Substitutions in a minibinder against a Tlde1 domain-containing protein

The target is a Tlde1 domain-containing protein from Capnocytophaga cynodegmi, possibly just one domain of it. Every structure and binding outcome here is computed, not measured.

Target sequence: MPFLVNPDEKKVSKKVKVVEERLSLYFNGKFLIFRVKEEDKISKFSYRAVSGRPLKNGEFDYSKERQKMKGVGPLPEGKYYINPQEIQYSKNRTNTDKLKGYVGRGTMPGGEVSWGKGRVWIKPSQVYVDGILRDNFSIHGGEEAGSAGCIDLTDNDADFFQKIEKYREKSTKIKLVVKYEFIN

Starting minibinder, 69 residues: MISRTFKIKLKGKEVEVTIRQISKNKIELDVPDEIVTVTFSKDDYMNGDAKAFRDPEEVKKFLEEHLSQ

Predicted structure:
């Protein structure tokens, strides 16, 4: 029995496809670059970012050998995408901090909850590097640089996600290319 | 606001690049047909890293990375 693929469900509308062709993300190990093409002008929003756990000297290793290392290696080189409709913000991190409310006196631990952190899963969620499975990647901000395999925007995730948010209702797919320029 | 303009060769063409510092950790690069905003982390804060954007060769390398995709 042939697998019935529902072409209409899998097929992106022409309007959404045009927007997807004007948007892209590129990560080179130093910067995550959001490219937007409008009519006759290109805007690029470039954010300092890292991936993988740093070495003891604080540097990040993007070599092919490091890309194979589960738990510590960077997001492997390749083609991915994100869905801007899947962006999550920090108020989803704990339920207790959101119950507030109690107005005004700093009665919650730490005062009001910070609204700063965003996160979006990178797709596909599984890739192979020389036969070794790597999986479960996201773009996020972080307290510590270099969560394993994610693209870590450090303290600039709010700005980045604010730029992407404009396309939440206009696109379900922004392509992401990862290619490291600084492999040693 | 500090601004610099200079010429570099990109992909075999000479282009004029203007660099403007927008805020402590954000710069803007104008090249023909493109505007590039670069946001640095606090660890890369411009007081220590501004030199990287004063050298035309470092700007050229940076733009080649951003223009290759």
């Amino acid at each position: 029995m042939p697998f019935l693929v529902n072409p209409d469900e899998k097929k992106v509308s022409k309007k959404v496809k045009v927007v997807e062709e004007r948007l892209s993300l590129y990560f080179n190990g130093k910067f995550l670059i959001f490219r937007v093409k409008e009519e006759d002008k290109i805007s690029k929003f470039s954010y300092r970012a890292v991936s993988g756990r740093p070495l003891k000297n604080g540097e990040f290793d993007y070599s092919k050998e490091r890309q194979k290392m589960k738990g510590v290696g960077p997001l492997p080189e390749g083609k991915y995408y994100i869905n801007p409709q899947e962006i999550q913000y920090s108020k989803n991190r704990t339920n207790t901090d959101k119950l507030k409310g109690y107005v005004g006196r700093g009665t919650m631990p730490g005062g009001e909850v910070s609204w700063g952190k965003g996160r979006v899963w990178i797709k596909p969620s599984q890739v192979y590097v020389d036969g070794i499975l790597r999986d479960n990647f996201s773009i996020h901000g972080g307290e510590e640089a270099g969560s394993a395999g994610c693209i870590d925007l450090t303290d600039n995730d709010a700005d980045f996600f604010q730029k992407i948010e404009k396309y939440r209702e206009k696109s379900t797919k922004i392509k992401l290319v990862v290619k490291y320029e600084f492999i040693n | 606001m500090i601004s610099r303009t200079f010429k570099i060769k990109l992909k075999g063409k000479e282009v004029e690049v203007t660099i403007r510092q927008i805020s402590k950790n954000k710069i803007e690069l104008d090249v023909p047909d493109e505007i590039v905003t670069v946001t640095f982390s606090k660890d890369d804060y411009m007081n220590g890293d501004a030199k990287a954007f004063r050298d035309p060769e470092e700007v050229k390398k940076f733009l080649e990375e951003h223009l290759s995709q």

The binder's fourth strand lies alongside the target strand running from Ile42 to Arg48, joined by backbone hydrogen bonds. Its third helix and tail cover the target's Tyr26, Phe31 and Ile33. Binder Lys26, Glu34 and Asp44 form salt bridges with target Asp159, Lys44 and Arg48, respectively. Each step alters the baseline, the best binder so far.

Step 1. The substitutions are p.Ser3Lys and p.Glu34Gly. Ser3 has no stable target contact, while Glu34 rests against the target's Ile42 and pairs with its Lys44. The variant is expected to fall far short of the baseline, and no reliable pose emerges. Glycine may cost both the salt bridge and strand rigidity, though the two substitutions cannot be separated.

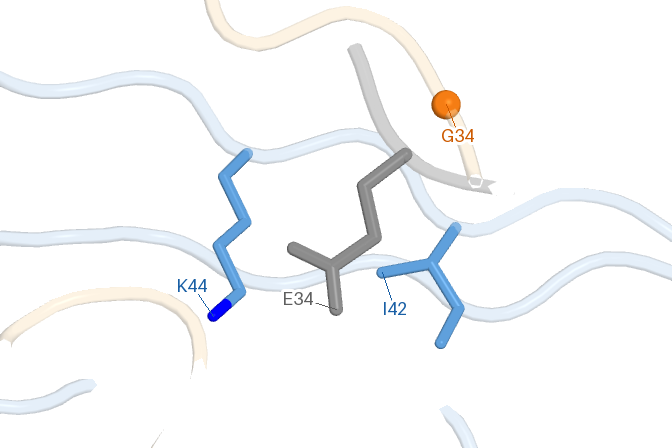
The p.Glu34Gly site with target Ile42 and Lys44, showing the old side chain in gray, the new in orange and target residues in blue. The close-ups each come from a single predicted structure, whose polar contacts are dashed; the text goes by what most predictions agree on, which may be fewer bonds.

Step 2. Next come p.Ile35Ala and p.His66Tyr. Ile35 makes backbone hydrogen bonds with target Ile42 and Lys44; His66 touches target Ile33 and hydrogen-bonds to Ser46 and the Lys44 backbone. The prediction is a large loss in affinity, again without a dependable pose. Alanine may undermine the pairing strand, or tyrosine may be too long for histidine's polar niche.

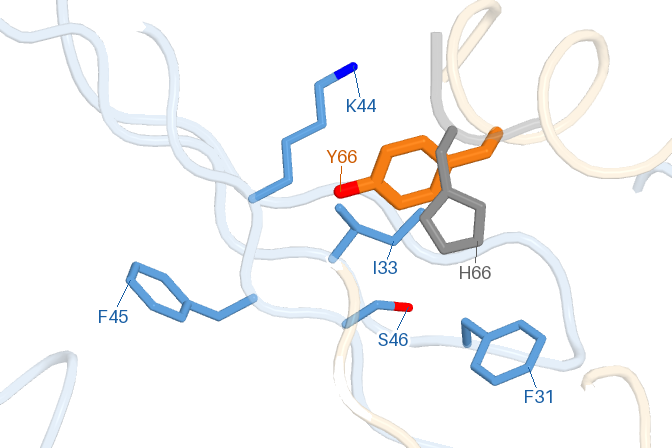
The p.His66Tyr variant laid onto the earlier pose, with target Phe31, Ile33, Lys44, Phe45 and Ser46.

Step 3. This step combines p.Val36Ala and p.Leu67Phe. Val36 leans on target Lys44, which Leu67 only grazes. Together they are predicted to loosen binding. Both positions keep those contacts, but binder His66 loses its hydrogen bond to target Ser46, suggesting that repacking nearby disturbs it.

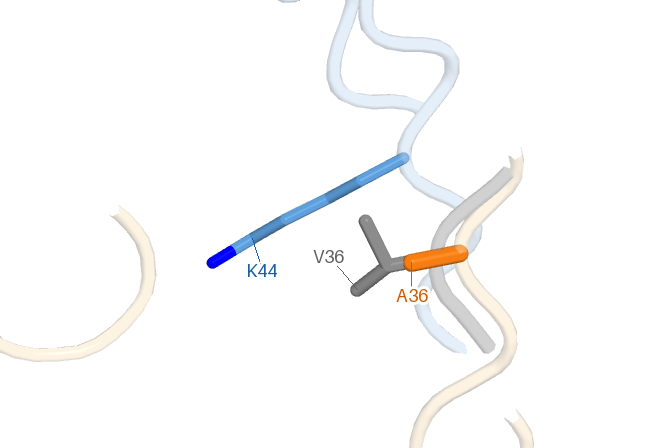
The p.Val36Ala site with target Lys44.

Step 4. Substitution p.Gln69Glu changes the binder's last residue, which lies against target Tyr26. The variant is expected to bind less well than the baseline. Glu69 leaves Tyr26 for a salt bridge with target Arg35. An exposed charge pair probably repays less than covering the aromatic ring.

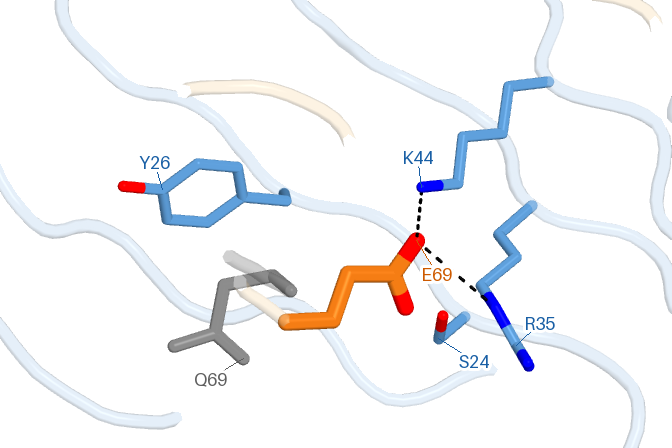
The p.Gln69Glu site with target Ser24, Tyr26, Arg35 and Lys44.

Step 5. In the third helix, p.Glu65Tyr replaces a residue touching target Phe182. The computed result is a loss in affinity. Tyr65 keeps that contact, reaches target Phe31 and hydrogen-bonds to target Asn28, while binder Thr37 and Gln69 also gain interactions. These additions do not explain the loss.

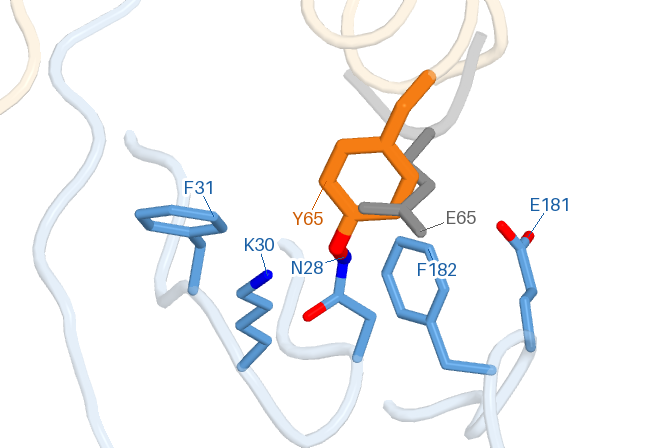
The p.Glu65Tyr site with target Asn28, Lys30, Phe31, Glu181 and Phe182.

Step 6. Substitution p.Gln69Ile returns to the residue beside target Tyr26. It is predicted to tighten binding. Ile69 spans the target's Tyr26 and Ile33, and a branched hydrocarbon likely suits this nonpolar patch better than an amide or acid. The variant becomes the baseline.

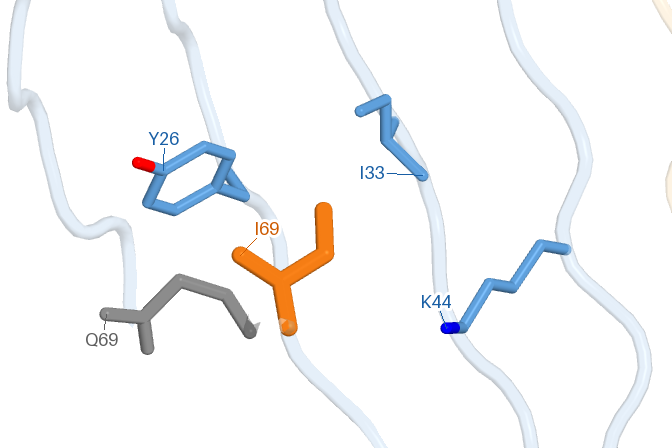
The p.Gln69Ile site with target Tyr26, Ile33 and Lys44.

Step 7. Two loops receive p.Asn25Leu and p.Phe40Met. Asn25 brushes target Asn156; Phe40 hydrogen-bonds to that residue through the backbone and touches target Phe31. The variant is expected to roughly equal the baseline, which stays. Leu25 finds no lasting partner, Met40 keeps the hydrogen bond, and binder positions 38 and 40 both lose Phe31. Those particular contacts may contribute little here.

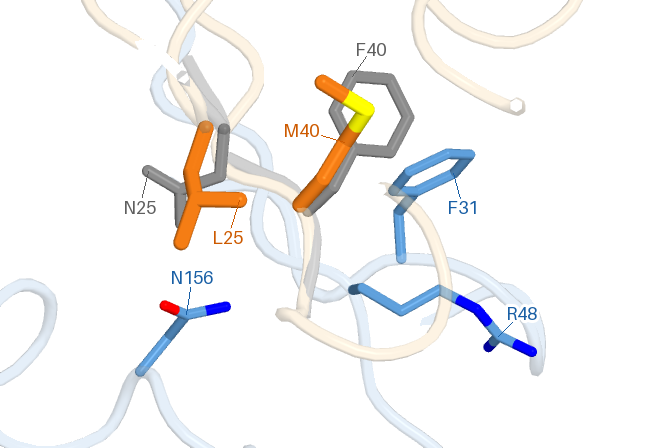
The p.Phe40Met and p.Asn25Leu sites with target Phe31, Arg48 and Asn156.

Step 8. The pair is p.Glu34Asp and p.Ile69Leu. Glu34 engages target Ile42 and Lys44, and Ile69 covers target Tyr26 and Ile33. Modelling gives a loss in affinity. Yet all these contacts survive, and hydrogen bonds appear from Leu69 to target Arg35 and from binder Glu65 to target Asn28. The contacts offer no explanation, and neither substitution can be singled out.

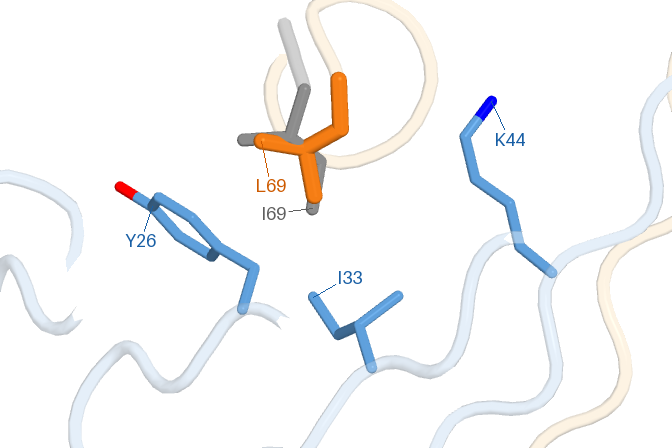
The p.Ile69Leu site with target Tyr26, Ile33 and Lys44.

Step 9. Substitution p.Ser41Gly alters a loop residue resting on target Thr154. It is predicted to weaken binding. Gly41 only skims the target's Asp155 and Asn156, so removing the side chain probably sacrifices a close fit and makes the loop more mobile.

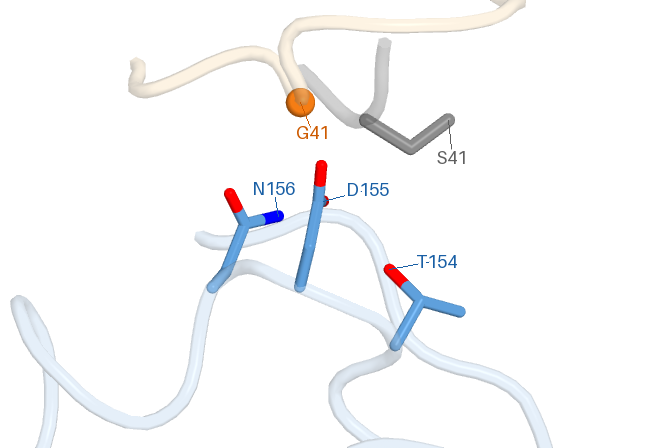
The p.Ser41Gly site with target Thr154, Asp155 and Asn156.

Step 10. In the third strand, p.Lys26Asn replaces the salt-bridge partner of target Asp159. The variant is expected to fall short of the baseline. Asn26 holds no consistent contact, presumably lacking both the reach and the charge. As a lone substitution, this points directly to the value of the lysine.

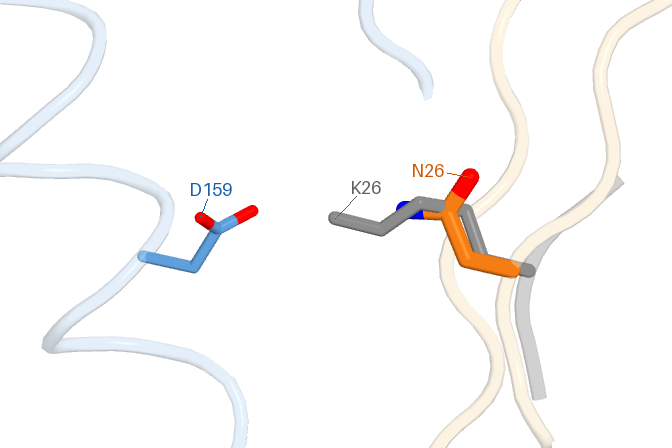
The p.Lys26Asn site with target Asp159.

Step 11. Here p.Ile19Lys accompanies p.Thr39Ser. Ile19 has no regular target contact; Thr39 makes backbone hydrogen bonds with target Ser46 and Arg48 and touches Tyr47 and Asn156. The prediction is a gain in affinity. Lys19 also stays clear of the target, while Ser39 keeps the strand pairing and Tyr47 and now makes a backbone hydrogen bond with Asn156. Binder Phe40 loses target Phe31, and binder Lys26 nears the like-charged target Lys163. Dropping a methyl group may let the strand settle closer, but Lys19 could also contribute. Both are carried forward.

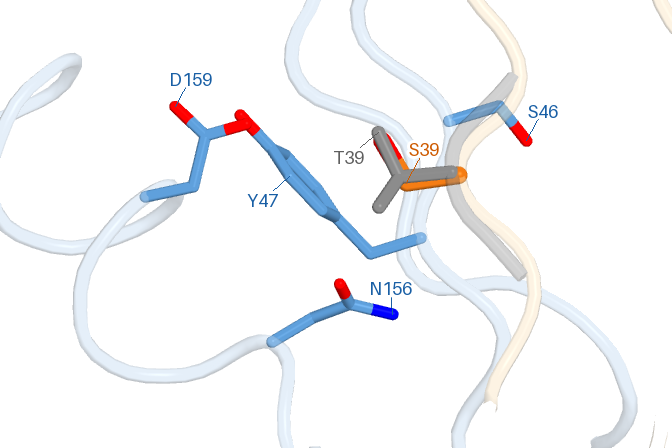
The p.Thr39Ser site with target Ser46, Tyr47, Asn156 and Asp159.

Step 12. The substitutions are p.Asn25Arg and p.Phe40Met. Asn25 lightly touches target Asn156, with which Phe40 makes a backbone hydrogen bond. The pair is predicted to tighten binding. Arg25 forms a salt bridge with target Asp155, and Met40 retains the hydrogen bond. Since Met40 with Leu25 made little difference, arginine is the likelier cause, although that comparison used an earlier baseline. Both join the baseline.

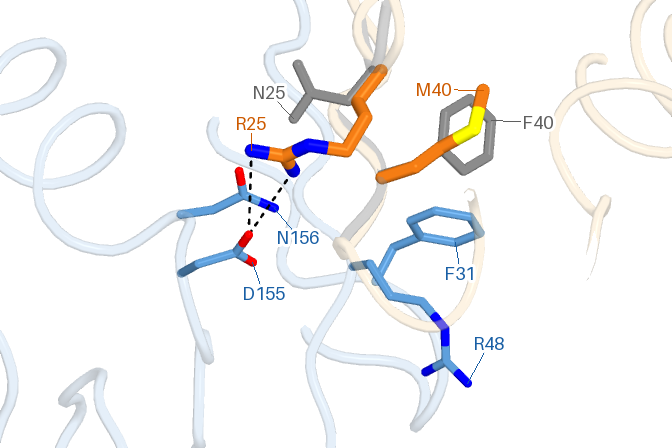
The p.Phe40Met and p.Asn25Arg sites with target Phe31, Arg48, Asp155 and Asn156.

Step 13. This step pairs p.Val38Ala with p.Ser41Thr. Val38 contacts target Phe31, and Ser41 now lies against target Arg48. The variant is expected to bind far less well than the baseline. Ala38 loses Phe31 and scarcely reaches target Ser46, while Thr41 keeps Arg48. New salt bridges, from binder Asp30 and Glu65 to target Lys41 and Lys30, evidently do not compensate. A cavity at position 38 is plausible, as is crowding by threonine.

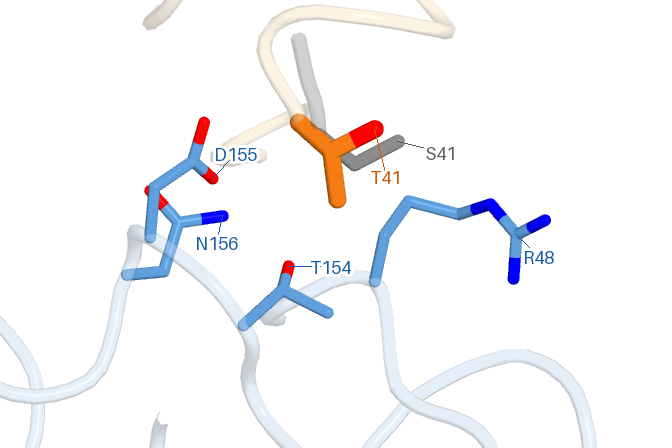
The p.Ser41Thr site with target Arg48, Thr154, Asp155 and Asn156.

Step 14. Substitution p.Val36Ile enlarges the residue against target Lys44. Computed affinity is essentially unchanged, so the baseline stands. Ile36 keeps the contact, and binder Met40 picks up target Phe31. Either branched side chain seems able to support the lysine's hydrocarbon stem.

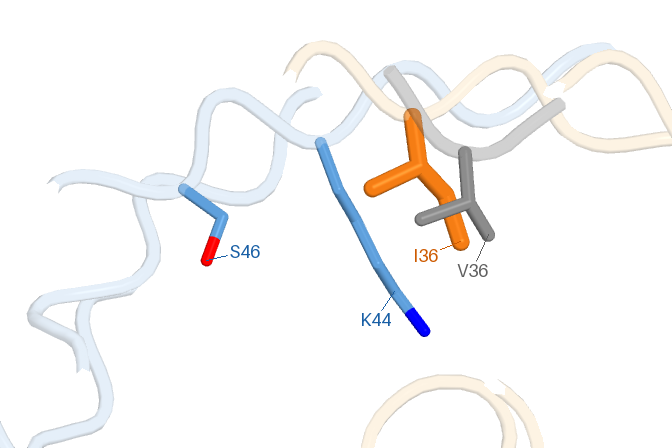
The p.Val36Ile site with target Lys44 and Ser46.

Step 15. The third helix receives p.Glu65Pro and p.His66Asn. Glu65 sits near the like-charged target Glu181; His66 touches target Phe31 and Ile33 and hydrogen-bonds to Lys44 and Ser46. The pair is predicted to loosen binding. Pro65 has no persistent contact and Asn66 keeps only Ile33, though binder Met40 gains Phe31. Lost hydrogen bonds, or a helix distorted by proline, probably outweigh any relief from repulsion.

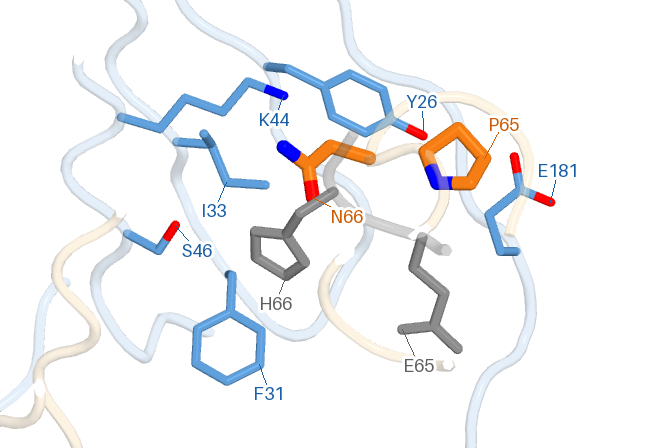
The p.His66Asn and p.Glu65Pro sites with target Tyr26, Phe31, Ile33, Lys44, Ser46 and Glu181.

The best design is the step 12 variant, carrying p.Ile19Lys, p.Asn25Arg, p.Thr39Ser, p.Phe40Met and p.Gln69Ile. It is predicted to bind far better than the starting design, with a confidently modelled interface.

Final sequence: MISRTFKIKLKGKEVEVTKRQISKRKIELDVPDEIVTVSMSKDDYMNGDAKAFRDPEEVKKFLEEHLSI

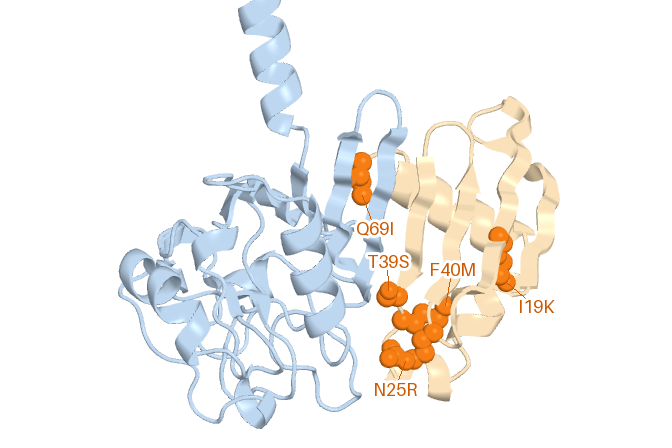
The final complex, with the target in pale blue, the binder in pale orange and side chains that differ from the start as orange spheres.

For this target, the predictions favor a binder strand that pairs with target Ile42 through Arg48, with branched nonpolar side chains at binder positions 35, 36 and 38 and serines at 39 and 41. They favor isoleucine at 69 over the target's Tyr26 and Ile33, and histidine at 66 for combined packing and hydrogen bonding. Around the rim, the favored charges are binder Arg25 and Lys26 facing target Asp155 and Asp159, and binder Glu34 and the untested Asp44 facing target Lys44 and Arg48. Several of these preferences rest on paired substitutions and remain tentative.

The predictions disfavor glycine or alanine along the pairing strand, glycine at 41, asparagine at 26, glutamate at 69, and the replacements tried at 65 and 66. Extra contacts alone are a poor guide, since several variants gain them and still lose predicted affinity.